# Fitting a minibinder to a strand edge and a hydrophobic patch

An exposed strand edge offers backbone hydrogen bonds, while a hydrophobic patch offers surface for nonpolar side chains to bury. This site on the DUF6950 domain-containing protein of Limimaricola cinnabarinus has both side by side, with charged residues at the rim, and one small binder has to accommodate them all. Every structure here is modelled, and every verdict on binding comes from a calculation on the interface rather than a measurement.

The target sequence: MAGRLQRGTHDCLTAACATSLALWGRDPLAGGPPRYRTFTAAQRIIRAAGGILAWSRQTFEGAGMRLTDTPGPGDLALIETSRAKGGATYALCIGTGEYAAKATDGLAIVQGEIIGAWAWE

The starting binder, 81 residues long: MKVIEFKFSKHNDAKTTIVIAVVIYARRLEEKGKLKKDDKEFIKELIKAVKKKGKKYFKEFKVDPKEVLEEVLEILKELKR

This is the structural model for those sequences.
């Protein structure tokens, strides 16, 4: 398995948004850009938006979420990871500084720095 | 950066979604000081409530509530210490 963010980042995004949908009844991807079908198409869209944070802001805030500096349990987060090329993963906040992200065979709890976080109004 | 992985004995994405949702509800109740009873029985009730509340989102998920309970309790225990 390659250490690239190609599949991991995409899987984390869809899992986090599915969890948000299941939890709140609202899909963070509903008001964003057209649904992408491949990682390569997603990367072009992200680059055109000005990077992953810019794309996330356009997408999630366009769906009705608010950017927050202080995410709480249930809030959507983009987490910086210093080990991965591309540097970020999506997760759900489960407590102060604690985030749950999809892993291959379950989930991972990550303690780390947020790049951005979003809450439903 | 600390990462703790929880591997499910039988994985599917629906289980991951429900587990995270239940953990979130439990943590929100903790913040309000309302998670005071036997965590096991309360978490079982919370699993039922999450499934009922999200009926249209969970109905097609093949998710064993017993496995969800086990994973939620393990995660909540780890988050305490």
């Amino acid at each position: 398995m390659a250490g690239r963010l190609q599949r991991g980042t995409h899987d984390c995004l869809t899992a986090a948004c599915a969890t948000s949908l299941a939890l709140w009844g609202r899909d963070p991807l509903a008001g964003g850009p057209p649904r992408y079908r491949t990682f390569t198409a997603a990367q072009r869209i992200i680059r055109a938006a000005g990077g992953i944070l810019a794309w996330s802001r356009q997408t999630f805030e366009g769906a009705g979420m608010r950017l927050t500096d202080t995410p709480g349990p249930g809030d959507l987060a983009l987490i910086e990871t210093s080990r991965a090329k591309g540097g970020a993963t999506y997760a759900l906040c489960i407590g102060t500084g604690e985030y749950a992200a999809k892993a291959t065979d379950g989930l991972a709890i990550v303690q780390g720095e947020i790049i951005g976080a979003w809450a439903w109004e | 950066m600390k990462v703790i992985e929880f591997k499910f004995s039988k994985h599917n994405d629906a289980k991951t979604t429900i587990v995270i949702a239940v953990v979130i509800y439990a943590r929100r109740l903790e913040e309000k000081g309302k998670l005071k009873k036997d965590d096991k029985e309360f978490i079982k009730e919370l699993i039922k409530a999450v499934k009922k509340k999200g009926k249209k989102y969970f109905k097609e998920f093949k998710v064993d509530p017993k496995e969800v309970l086990e994973e939620v309790l393990e995660i909540l225990k780890e988050l305490k210490r």

The binder's first strand pairs with the target's edge, and its first helix lies across the patch, supported by two more helices. Each variant is compared with the template, meaning the best design so far, and its mutations carry forward only if it ranks higher.

## 1. M1N and T16Q

What do two amides, M1N at the binder's tip and T16Q in its first helix, do to the design? The ranking hardly moves. Met1 only grazes the target, whereas Asn1 hydrogen-bonds to target Ser82. Thr16 skims target Gly106 and Leu107, and the longer Gln16 reaches target Lys102. New contacts, then, need not bring a predicted gain.

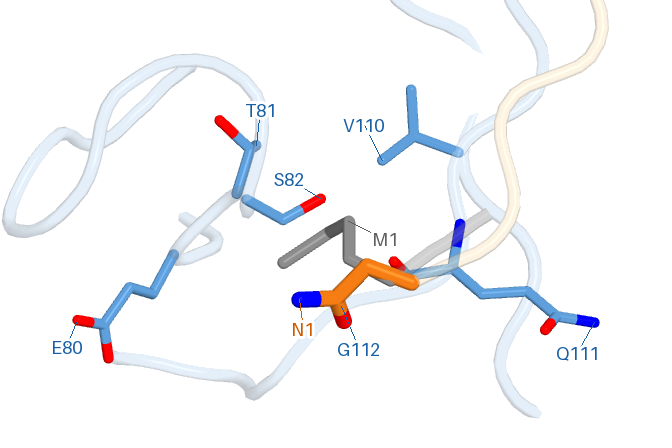
M1N is shown near target Glu80, Ser82 and Gln111, with the old side chain gray, the new one orange and target residues blue. In every panel, a dashed line is a polar contact in that particular model; only those that persist from model to model count as bonds in the text.

## 2. H11N and Y25R

How does the binder fare with H11N in the loop after its strand and Y25R in the first helix? It ranks higher and becomes the template. Asn11 rests against target Asp105, as histidine does. Arg25 keeps tyrosine's contact with target Leu23 and adds a hydrogen bond to that residue's backbone. Arginine's long, flexible donor may explain the gain, though neither mutation is tested alone.

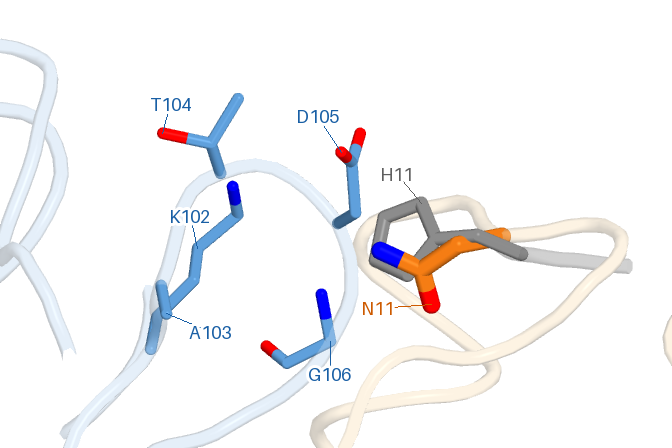
H11N is shown beside the target segment from Lys102 to Gly106.

## 3. R28F and I75T

What follows from R28F in the first helix and I75T in the third? Predicted binding stays about level. Phe28 gives up arginine's contacts with target Trp24 and Pro73, including a hydrogen bond, and Thr75 loses isoleucine's contact with target Leu107. Gains elsewhere may compensate, among them a salt bridge from binder Lys56 to target Asp27.

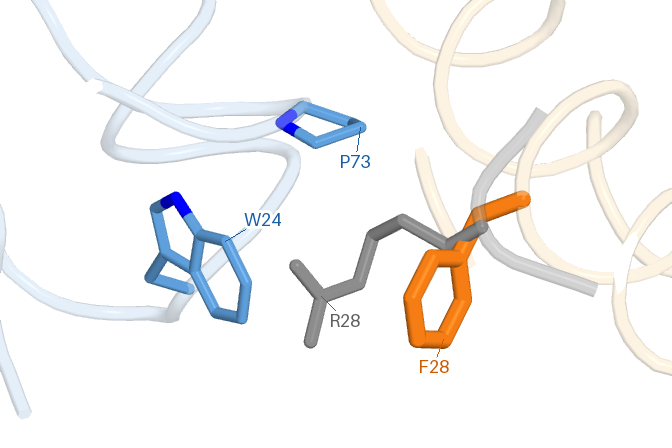
R28F is shown with target Trp24 and Pro73.

## 4. M1N, K2N, T17I and V63F

Where do M1N and K2N at the chain's start, T17I in the first helix and V63F in a loop take the design? Together they are predicted to boost binding, and all four enter the template. Ile17 keeps threonine's contacts with target Ala18 and Thr19 and adds target Leu5, a natural partner for a nonpolar side chain. Positions 1 and 2 lose some packing, but Asn2 preserves the backbone bond to target Gln111. Position 63 has no lasting contact either way. The credit cannot be divided.

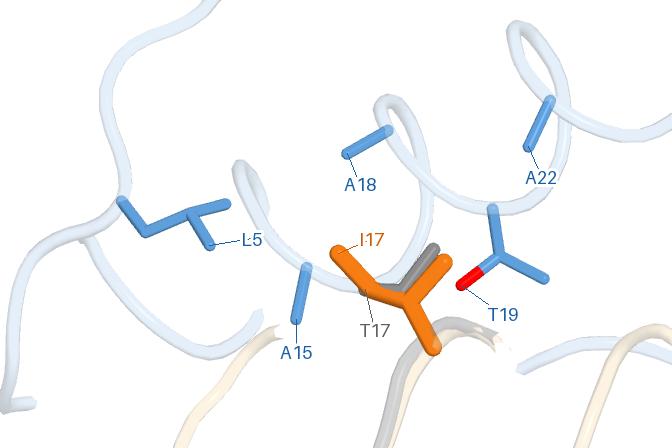
T17I is shown among target Leu5, Ala18 and Thr19.

## 5. N2M and F58D

What if the strand takes N2M and the loop after the second helix takes F58D? This variant ranks far lower. Met2 loses the backbone bond to target Gln111, and Asp58 abandons phenylalanine's place against target Ala18, Leu21 and Ala22. A short, charged side chain is a poor match for that nonpolar surface, although the loosened strand may also contribute.

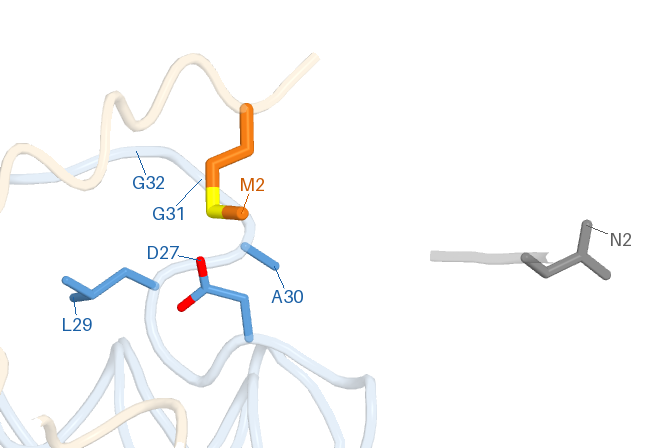
N2M is shown near target Asp27, Leu29 and Ala30, with the old binder laid onto the new pose.

## 6. F8V and R28L

How do F8V, just past the strand, and R28L in the first helix affect the design? They are predicted to diminish binding sharply. Phe8 lies against target Gly106 and Leu107 and makes a backbone bond to target Asp105; Val8 does neither. Leu28 still touches target Trp24 and Pro73, without arginine's hydrogen bond. Since variant 3 tolerates losing Arg28, the smaller side chain at position 8 is the likelier cause.

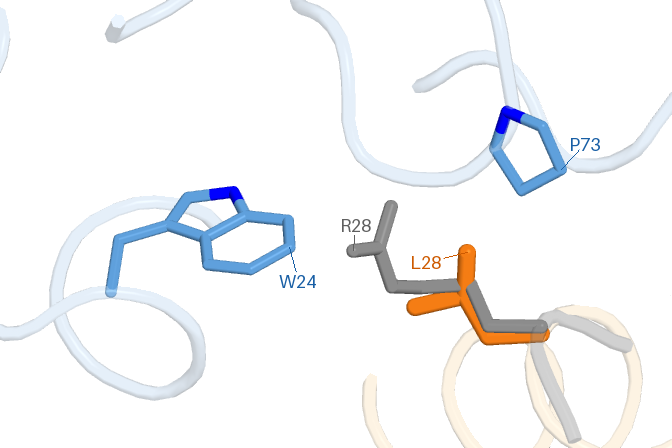
R28L is shown next to target Trp24 and Pro73.

## 7. I4R, I20M, I24V and Y57L

What comes of I4R in the strand, I20M and I24V in the first helix, and Y57L in the second? The result is roughly a tie. Arg4 retains the bond to target Ile109, which uses only backbone atoms, and Met20 meets the same residues as isoleucine. The smaller Val24 lets go of target Pro73 and Ile94, and Leu57 keeps target Leu21 but not Gly25. In this combination, the thinner packing has little net cost.

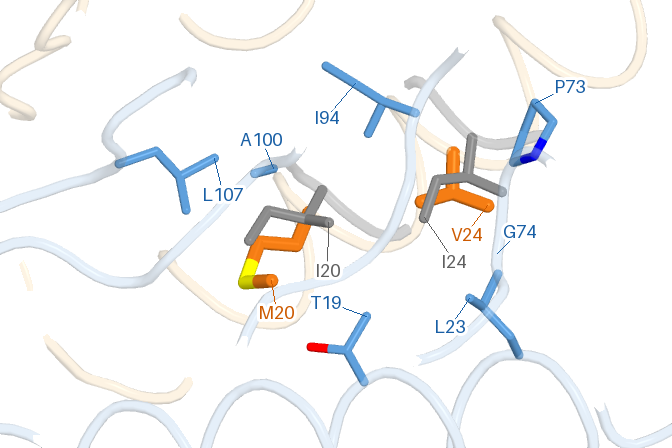
I24V and I20M are shown with target Thr19, Leu23, Pro73, Ile94 and Leu107.

## 8. N1Q, K7P, I24V and Y57L

And if I24V and Y57L come with N1Q at the tip and K7P in the strand? The design ranks lower. Gln1 and Pro7 lose only faint contacts, but binder Phe8 loses its backbone bond to target Asp105. Proline restricts the backbone and may distort this end of the strand. Val24 also falls short of target Leu92 and Ile94, and Leu57 of target Gly25, so the cause may be shared.

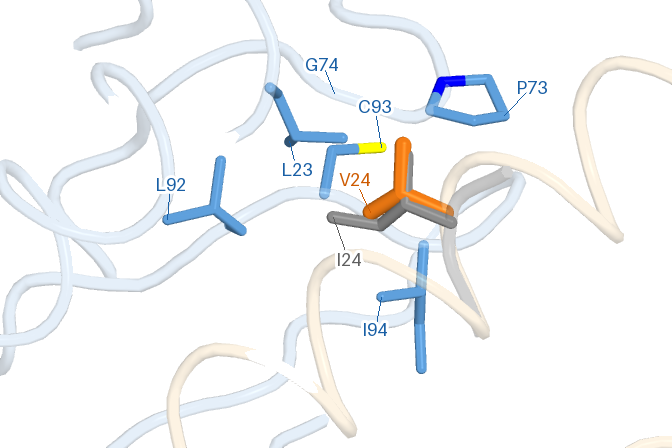
I24V is shown among target Leu23, Pro73, Leu92 and Ile94.

## 9. K7H, R27W, E31V and Y57L

What happens when K7H in the strand and R27W and E31V in the first helix accompany Y57L? The variant ranks far lower, and its placement is too uncertain for new contacts to be read. In the template, Arg27 forms a salt bridge with target Glu98 and a hydrogen bond to the backbone of target Ile94, while Glu31 touches target Pro73. Tryptophan cannot supply arginine's charge, which is one plausible explanation.

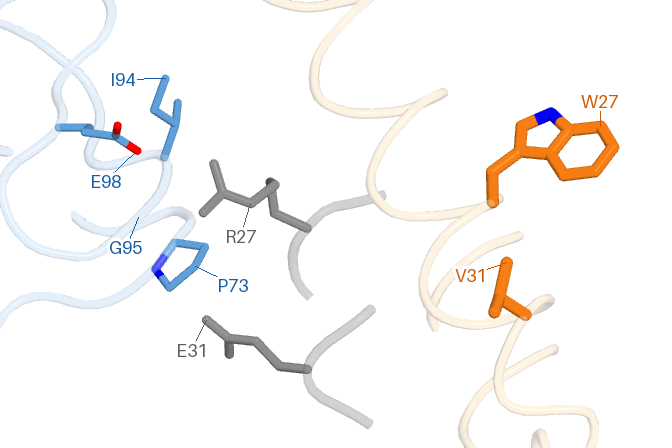
R27W and E31V are shown near target Pro73, Ile94 and Glu98, with the variant laid onto the template's pose.

## 10. N11H and D13P

How does the design respond to N11H in the loop and D13P early in the first helix? Its standing is essentially unchanged. His11 exchanges asparagine's contact with target Asp105 for a light brush with target Lys102 and Thr104. Pro13 loses aspartate's contact with target Leu5 and its salt bridge to target Lys102. That bridge appears dispensable, perhaps because water competes for both charges.

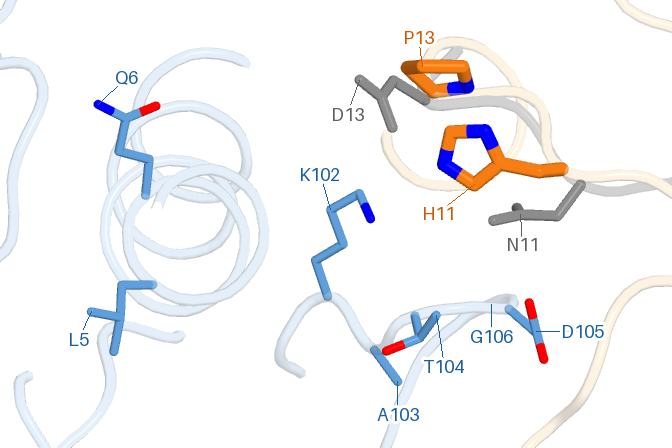
N11H and D13P are shown with target Leu5, Lys102, Thr104 and Asp105.

## 11. A21Y, I24L, Y57V and L79Y

What is the effect of A21Y and I24L in the first helix, Y57V in the second and L79Y in the third? Predicted binding drops steeply. The binder settles in a different position, where Tyr21 retains alanine's contact with target Leu23 but the other three residues disengage. Lost partners include target Leu92, Leu21 and Ile109 for positions 24, 57 and 79, respectively. The bulky new tyrosines may prevent the helices from seating closely.

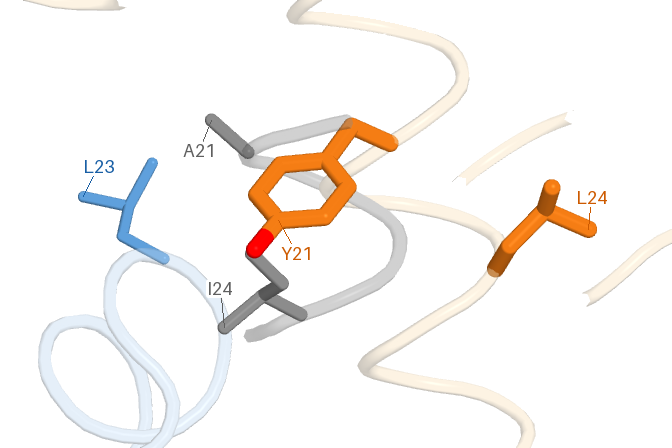
I24L and A21Y are shown by target Leu23, with the old binder laid onto the new pose.

## 12. A21G and I24L

What about pairing I24L with A21G, one helical turn away? This too ranks far lower. Gly21 hardly reaches target Leu23, Leu24 misses target Pro73, and binder Arg25 loses its hydrogen bond to the target's backbone. These are modest changes for so large a fall, and glycine may also destabilize the helix. Both variants with I24L replace Ala21, so the two effects remain entangled.

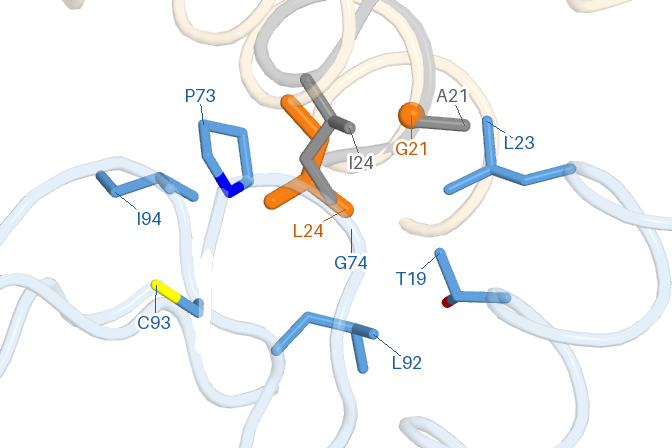
I24L and A21G are shown with target Thr19, Leu23, Pro73 and Ile94.

## 13. K7E and F8L

How do K7E and F8L play out at the end of the strand? The pair is predicted to diminish binding greatly. The binder moves, leaving Leu8 against target Thr14 instead of Gly106 and Leu107, and binder Asn2 and Ile4 lose their backbone pairing. Together with variant 6, this suggests that the aromatic ring helps seat the strand. Repulsion between Glu7 and target Asp105 could also play a part.

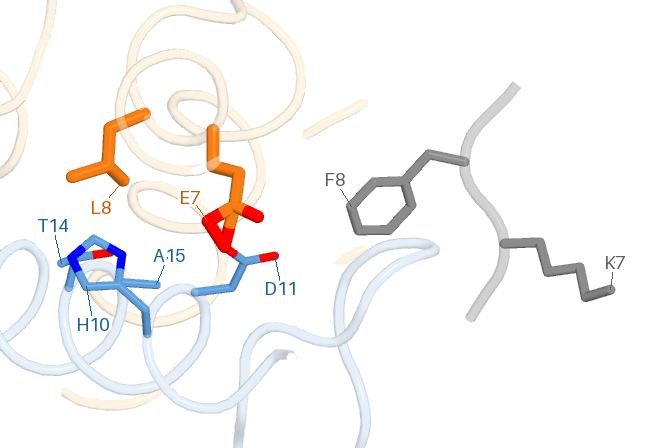
F8L and K7E are shown near target Asp11 and Thr14, with the old binder laid onto the new pose.

## 14. I17T and I20L

Where does the design land with I17T and I20L in the first helix? It ranks alongside the template. Thr17 loses target Leu5, while Leu20 keeps isoleucine's partners, target Thr19, Leu92, Ala100 and Leu107. Position 20 seems to accept several nonpolar shapes, and the tie cautions against crediting Ile17 alone for variant 4.

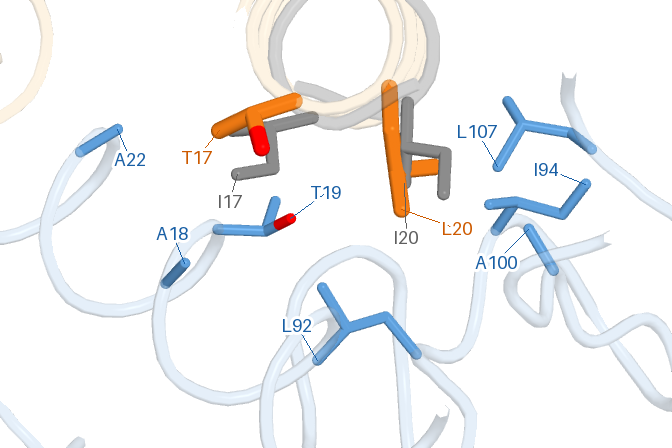
I20L and I17T are shown among target Ala18, Thr19, Leu92, Ala100 and Leu107.

## 15. R27F and F58H

What do R27F in the first helix and F58H in the later loop bring? The variant ranks far lower, with no reliable bound arrangement to inspect. Phe27 cannot reproduce arginine's salt bridge to target Glu98, and histidine is more polar than the phenylalanine that covers target Ala18, Leu21 and Ala22. Either could be responsible, consistent with variants 9 and 5.

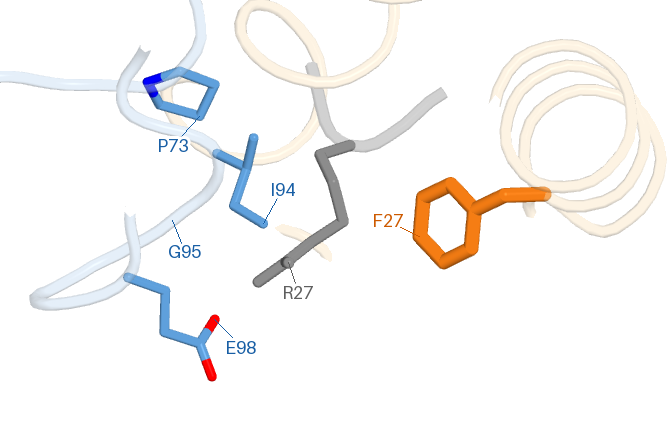
R27F is shown near target Pro73, Ile94 and Glu98, with the variant laid onto the template's pose.

## 16. D13M and I20M

What do two methionines in the first helix, D13M and I20M, amount to? They are predicted to boost binding, and both are kept. Met13 trades aspartate's salt bridge and its contact with target Leu5 for packing against target Thr14, Ala15 and Lys102. Met20 retains isoleucine's partners. A flexible nonpolar chain at position 13 is a plausible source of the gain, although no variant isolates it.

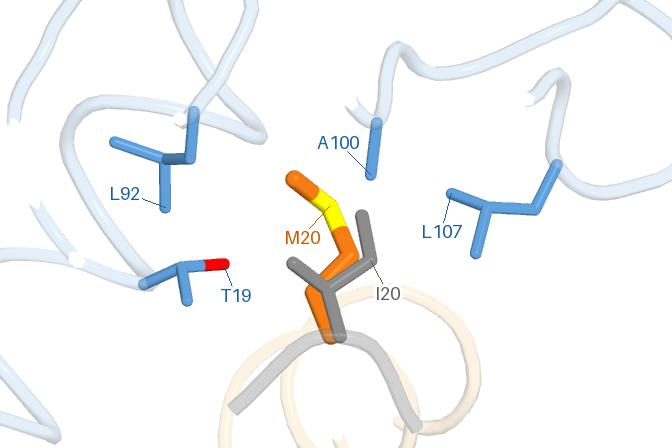
I20M is shown with target Thr19, Leu92, Ala100 and Leu107.

## What this target wants from a binder

The best design is variant 16, which carries M1N, K2N, H11N, D13M, T17I, I20M, Y25R and V63F. It ranks far higher than the start, and its interface is predicted with confidence.

Its sequence: NNVIEFKFSKNNMAKTIIVMAVVIRARRLEEKGKLKKDDKEFIKELIKAVKKKGKKYFKEFKFDPKEVLEEVLEILKELKR

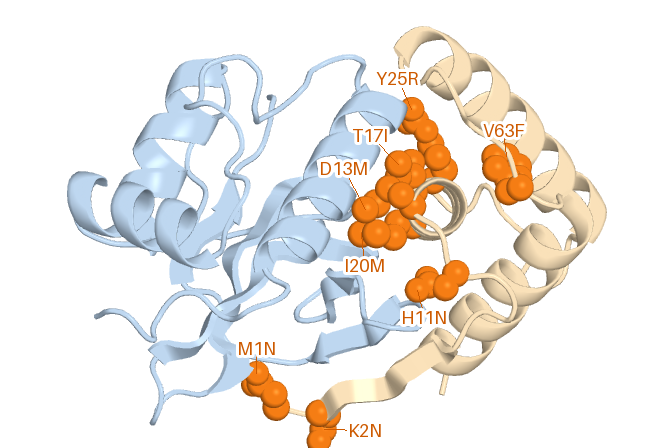
The final complex is shown with the target pale blue, the binder pale orange and the side chains that differ from the start as orange spheres.

The predictions favor a binder whose backbone at positions 2, 4, 6 and 8 pairs with target Gln111, Ile109, Leu107 and Asp105, with phenylalanine at position 8. Along the first helix they favor a nonpolar face: methionine at 13, methionine, isoleucine or leucine at 20, and Ala21 together with Ile24. At the margins, the preferred designs place Arg25 against target Leu23, Arg27 beside target Glu98, and Phe58 over target Ala18, Leu21 and Ala22.

Because the mutations come in groups, the warnings are inferences. The predictions argue against a smaller aliphatic residue at binder position 8, proline in the strand, an aromatic replacement for Arg27, a polar residue at 58, and leucine at 24 combined with glycine or tyrosine at 21.